# A nanobody against the Leptospiraceae protein LA_4332

The starting design was a nanobody that sat across a largely helical, phenylalanine-rich surface of LA_4332, a nucleoid-associated protein from Leptospiraceae.

Target sequence: MFDKIKNFSEILSNMGSFREKMEEVKKRIASIRVVGDAGAGMVTVTASGEGQITNVFINKQLFDADDNKMLEDLVMAATNDALKKAKEATAYEFQSASGGLDFSEISKMFGGKFG

Starting nanobody: QVQLQESGGGSVQAGGSLTLSCAASGYTDRLLISGWFRQAPGKENEGVAAISAGGSSTTYADSVKGRFTISRDNAKDTVYLRMNSLKPEDTAIYYCASLYYNIYSREPIIYWGQGTQVTVSS

All structures and binding outcomes here were predicted in silico, and none was measured. Residues are numbered sequentially along each chain, without an antibody numbering scheme.

The nanobody's CDR1 loop placed Leu32 against target Phe18, Met22 and Phe94, and Ile33 against target Phe103, Ile106 and Phe110. CDR2 gathered around target Ser98 and Phe103. CDR3 reached target Phe18, Met22 and Phe110, while its Arg106 formed a salt bridge with target Glu23 but also lay near the like charge of target Lys26.

## CDR1 and the base of CDR2

The first candidate, Arg30Gly, was predicted to bind more tightly than the start and became the current lead. Arg30 had rested on target Phe94, which glycine hardly reached. Nearby, binder Tyr27 replaced Asp29 against target Lys87, and Asp29 made a hydrogen bond to target Thr90, although binder Leu32 lost target Phe94. Removing a long, positive side chain from the neighbourhood of a lysine may have let the loop settle more comfortably.

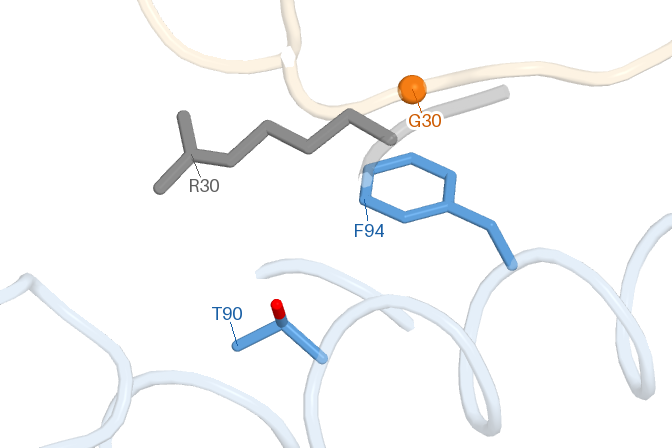
Arg30Gly beside target Thr90 and Phe94, with the old side chain in gray, the new residue in orange and the target's residues in blue. Here and below, any dashes link polar atoms that lie close in one sampled model; the discussion ignores those that don't recur across predictions.

Gly35Tyr ranked lower than the current lead. Glycine had only grazed target Phe110, and the tyrosine did no more than graze target Ile106. The pose shifted, and binder Ile33 and Leu99 both lost target Phe110. In this setting, the ring seemed to displace the nanobody without finding a good seat.

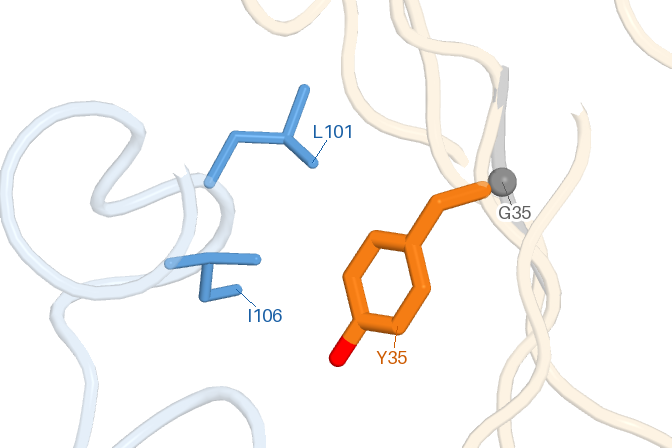
Gly35Tyr near target Leu101 and Ile106, with the old binder laid onto the new pose.

With Ile51Leu, predicted binding was essentially unchanged, and the substitution was not kept. Both isomers lay at the fringe of target Phe103. New contacts with target Ser98 may have offset those lost at target Lys87, Thr90 and Phe110.

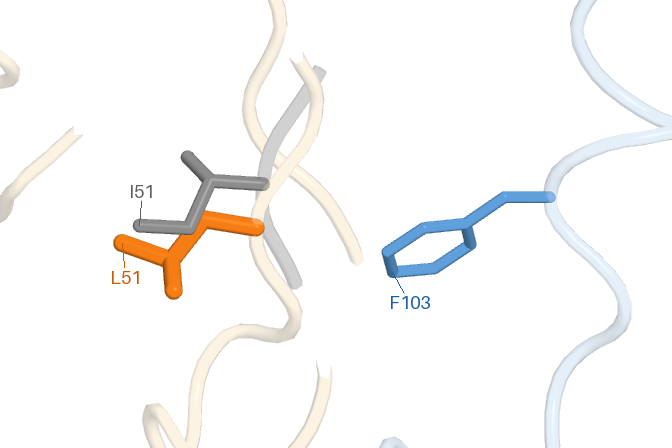
Ile51Leu next to target Phe103.

## Around target Phe103 and Phe110

Gly35Tyr + Thr59Asn + Glu107Lys was predicted to bind better, and all three substitutions entered the current lead. This time Tyr35 lay against target Phe103, Ser107, Phe110 and Phe114 and hydrogen-bonded to the backbone of Phe103. Asn59 kept threonine's contact with target Phe103, gave up Ser107 and Phe114, and added a hydrogen bond to target Ser104. Binder Lys107 brushed target Ser9, where glutamate had made no steady contact. The accompanying substitutions may have helped the tyrosine fit, but this candidate could not apportion the credit.

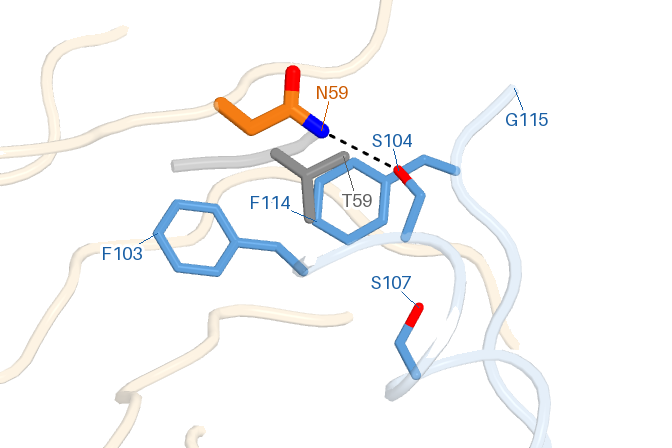
Thr59Asn among target Phe103, Ser104, Ser107, Phe114 and Gly115.

Gly30Ala + Ser52Thr + Asn59Arg was predicted to bind far more weakly. Ala30 made fuller contact with target Phe94, and Thr52 touched target Ser98 and Phe103 just as serine had. Arg59 lay along target Phe103 and Phe114 without the hydrogen bond to Ser104. These modest changes did not explain so large a drop, and no single substitution could be blamed.

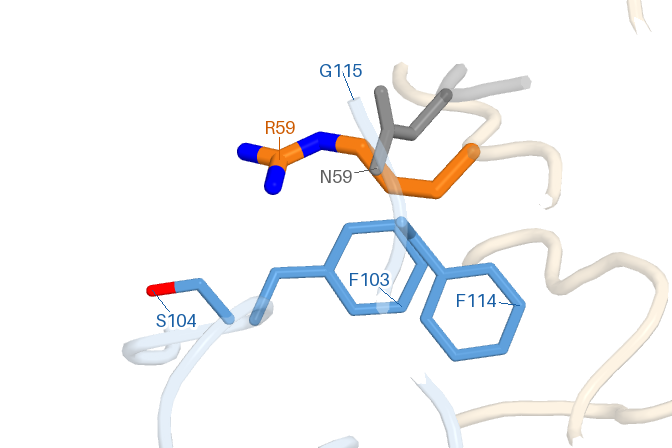
Asn59Arg with target Phe103, Ser104, Phe114 and Gly115.

Leu31Met + Tyr35Ala + Ile103Trp ranked far lower than the current lead. Met31, like leucine, scarcely met target Phe94. Ala35 retained only target Phe110 and had no hydroxyl for the backbone hydrogen bond. In CDR3, Trp103 kept target Lys26 and Ile29 but lost Phe94. Removing the tyrosine probably contributed, though its share was not isolated.

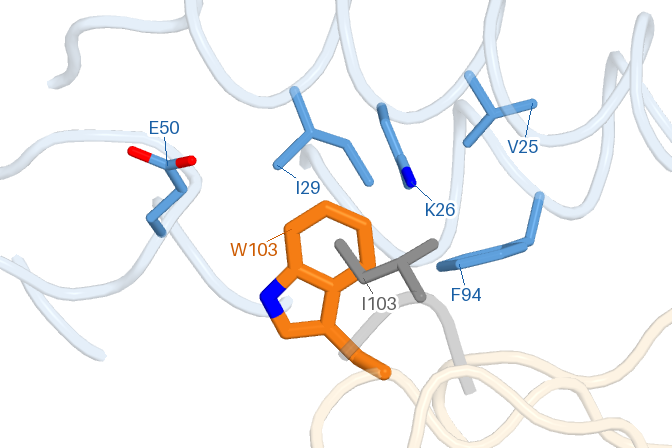
Ile103Trp among target Val25, Lys26, Ile29, Glu50 and Phe94.

Reverting one position, with Tyr35Gly, reduced predicted binding. The hydrogen bond to target Phe103 and the ring's broad packing disappeared, leaving a faint touch on target Phe110. Binder Ile33 regained that phenylalanine while binder Trp112 lost it. Tyrosine was therefore favored alongside Asn59 and Lys107, even though it had ranked lower without them.

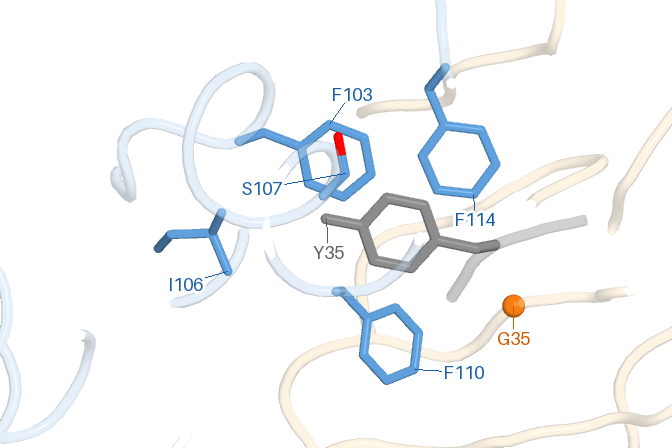
Tyr35Gly facing target Phe103, Ile106, Ser107, Phe110 and Phe114.

Ile51Arg ranked higher and was carried into the current lead. Arginine remained as marginal to target Phe103 as isoleucine had been. The differences appeared in CDR3, where Leu99 gained target Ile106 and Pro108 traded target Phe8 for Phe18. Any benefit was probably indirect, since the contacts at position 51 did not account for it.

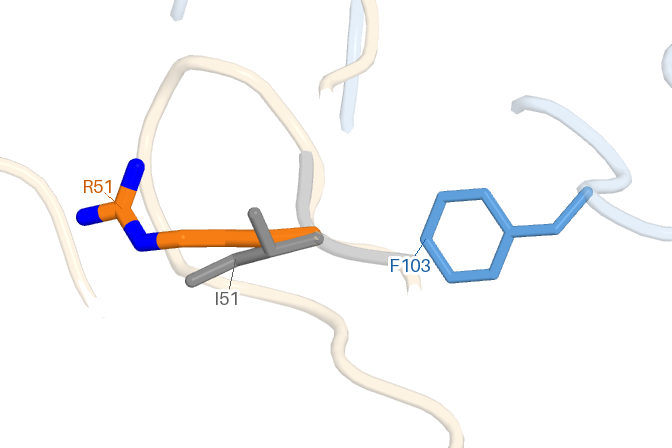
Ile51Arg next to target Phe103.

Tyr35Val was predicted to bind worse. Valine reached target Phe110 and Phe114, but lost Ser107 and both the packing and the hydrogen bond at Phe103. Hydrogen bonds from binder Gly47 to target Lys113 and from binder Ser57 to target Gly99 also went. A short hydrophobic side chain apparently could not span this site as tyrosine did.

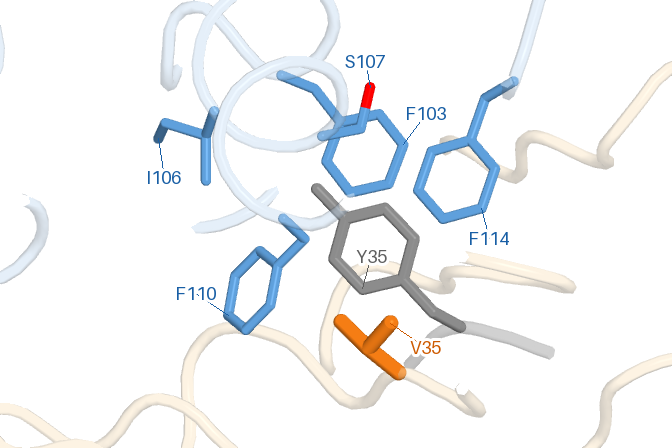
Tyr35Val facing target Phe103, Ile106, Ser107, Phe110 and Phe114.

## Across the three loops

Tyr104Phe left predicted binding about level and was not adopted. This CDR3 tyrosine had only skimmed target Glu50, while phenylalanine made closer contact. The hydroxyl seemed dispensable, and an apolar ring beside a carboxylate offered little in return.

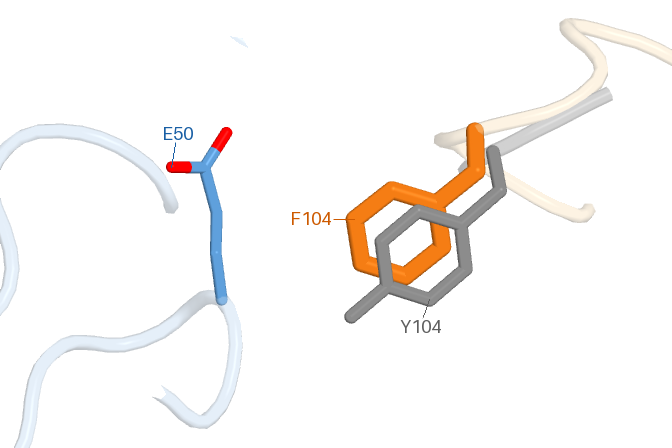
Tyr104Phe beside target Glu50.

For Gly54Leu, predicted binding was sharply reduced. The glycine backbone had hydrogen-bonded to target Ser98. Leucine lost that bond and leaned on target Tyr92 and Gln95, while binder Asn59 came away from target Phe103 and Phe114. Glycine allows backbone angles that other residues resist, so leucine may have distorted the CDR2 turn. New contacts between binder Leu32 and target Ser98 did not compensate.

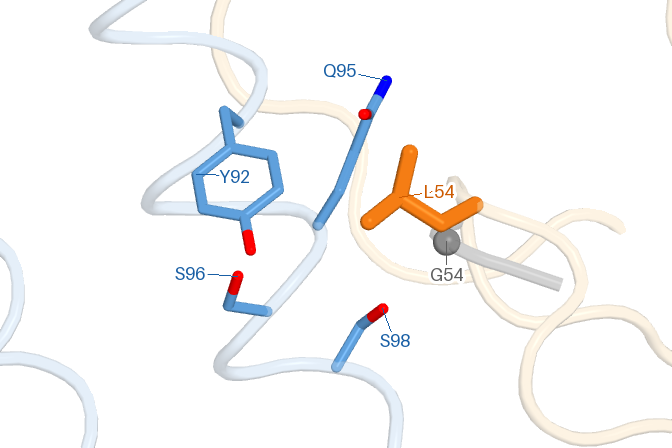
Gly54Leu near target Tyr92, Gln95, Ser96 and Ser98.

Tyr35Ile was predicted to bind more weakly. Isoleucine held only target Phe110, giving up Phe103 and Ser107, and binder Gly47 again lost its backbone hydrogen bond with target Lys113. Together with valine, this suggested that hydrophobicity alone was insufficient and that tyrosine's reach, ring or hydroxyl mattered.

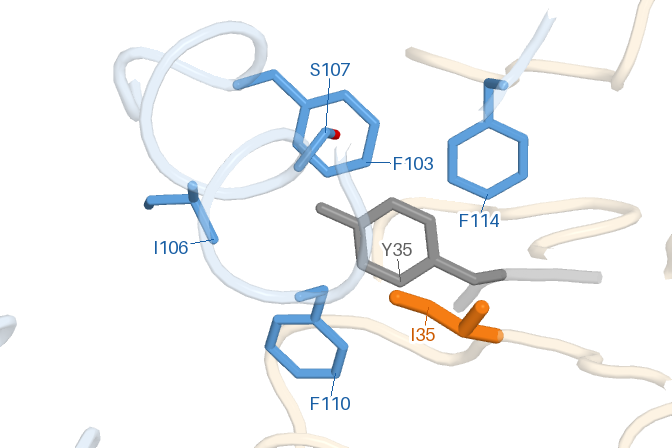
Tyr35Ile facing target Phe103, Ile106, Ser107, Phe110 and Phe114.

Leu32Gly ranked far lower. Leucine had nestled among target Phe18, Met22, Phe94 and Leu101, and without it the complex could not be placed with confidence. The new contacts were thus unknown, but emptying that hydrophobic pocket plausibly removed a central anchor.

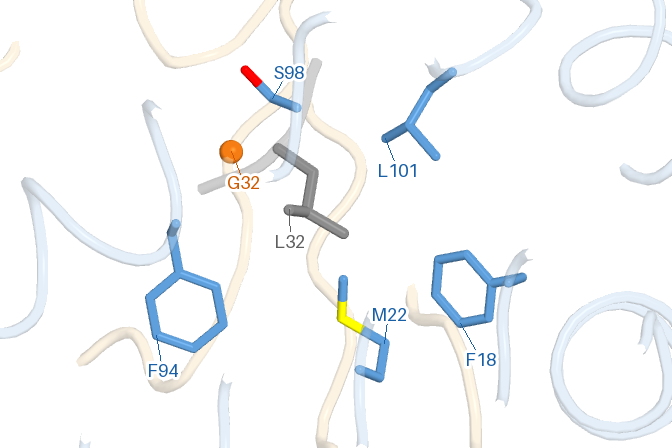
Leu32Gly laid onto the earlier design's pose, with target Phe18, Met22, Phe94, Ser98 and Leu101.

Ser52Asn was predicted to bind about as well as the current lead, which stayed in place. Asparagine preserved serine's contacts with target Ser98 and Phe103 and added a hydrogen bond to the Ser98 backbone. Binder Ser57 meanwhile lost its bond to target Gly99, so the exchange may have been even.

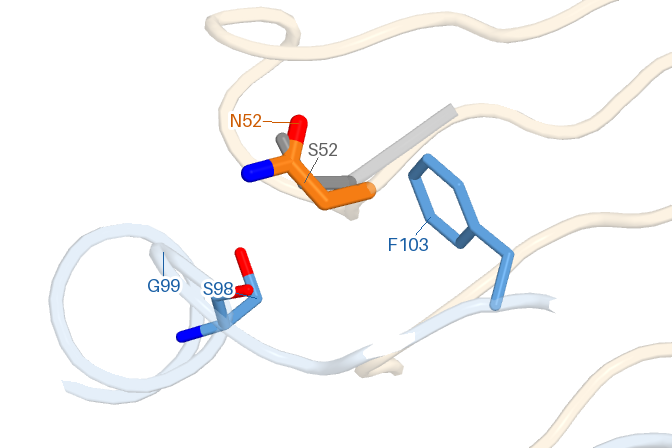
Ser52Asn with target Ser98, Gly99 and Phe103.

Gly30Tyr made no clear difference to predicted binding and was not retained. Where glycine had hardly reached target Phe94, the ring covered target Lys87, Thr90, Ala91 and Phe94. Binder Tyr27 gained a backbone hydrogen bond to target Lys87, and binder Ile103 lost target Ile29. Since bulk was tolerated, the earlier gain at position 30 probably owed more to removing arginine than to making room.

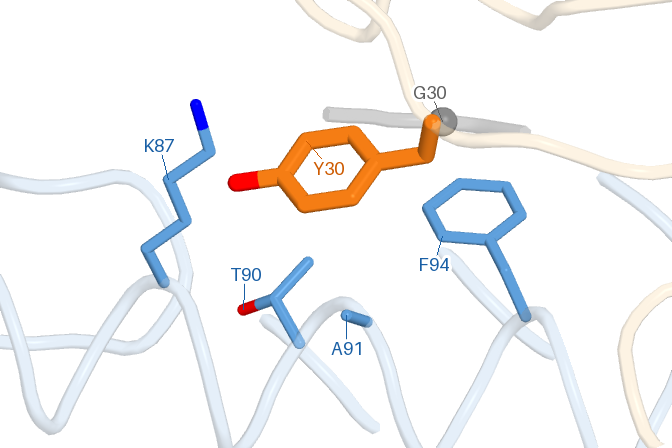
Gly30Tyr against target Lys87, Thr90, Ala91 and Phe94.

Asn59Thr + Tyr104Phe + Pro108Glu was predicted to bind much worse. Thr59 kept asparagine's contacts with target Phe103 and Phe114, and Phe104 stayed marginal to target Glu50. Glu108 retained proline's backbone hydrogen bond to target Ser9 and its contact with Phe18, lost the packing against Ser9 and Leu12, and gained Met22 and a salt bridge with Lys26. Elsewhere, binder Leu32 lost target Phe18 and Phe94, and Tyr35 lost its hydrogen bond. Tyr104Phe had been neutral alone, which pointed toward the other substitutions or their combination. Replacing a rigid proline with a charge beside hydrophobic residues was one plausible cause.

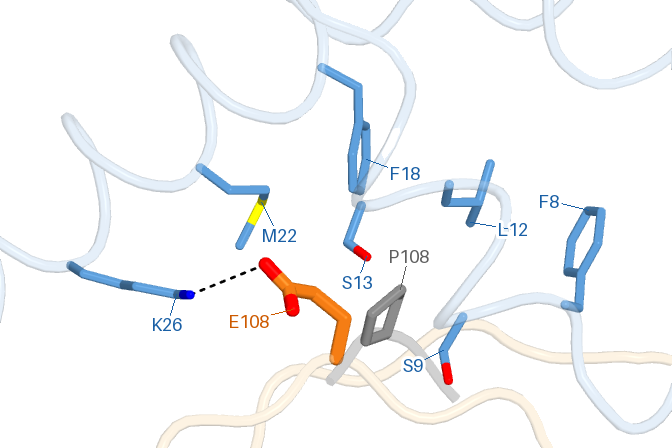
Pro108Glu among target Phe8, Ser9, Leu12, Ser13, Phe18, Met22 and Lys26.

## The whole interface

The best design was Arg30Gly + Gly35Tyr + Ile51Arg + Thr59Asn + Glu107Lys. It ranked far higher than the start, and its interface was predicted with confidence.

Final nanobody: QVQLQESGGGSVQAGGSLTLSCAASGYTDGLLISYWFRQAPGKENEGVAARSAGGSSTNYADSVKGRFTISRDNAKDTVYLRMNSLKPEDTAIYYCASLYYNIYSRKPIIYWGQGTQVTVSS

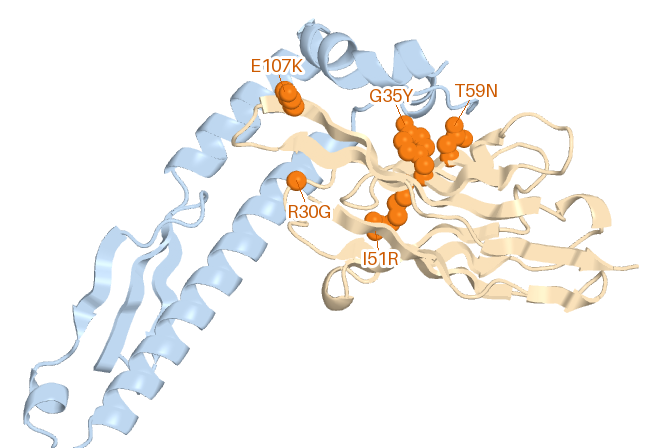
The final complex, with the target in pale blue, the binder in pale orange and the side chains that differ from the start as orange spheres.

The predictions favored a binder that covered two hydrophobic regions. At target Phe18, Met22 and Phe94, they favored a hydrophobic side chain such as Leu32, with binder Tyr101 and Pro108 alongside. At target Phe103 and Phe110, they favored Tyr35, which combined aromatic packing with a backbone hydrogen bond, but it helped only in designs that also carried Asn59 and Lys107.

In CDR2, the predictions favored glycine at position 54 beside target Ser98, accepted serine or asparagine at 52, and preferred arginine at 51 for reasons that remained unclear. Binder position 30 accepted glycine or tyrosine, and 104 accepted tyrosine or phenylalanine.

The changes to avoid, by these predictions, were stripping the side chain from position 32, shrinking a well-seated Tyr35, putting leucine at 54 and keeping arginine at 30. Extra contacts at the rim, even a salt bridge, did not make up for disturbing the hydrophobic centre of the modelled interface.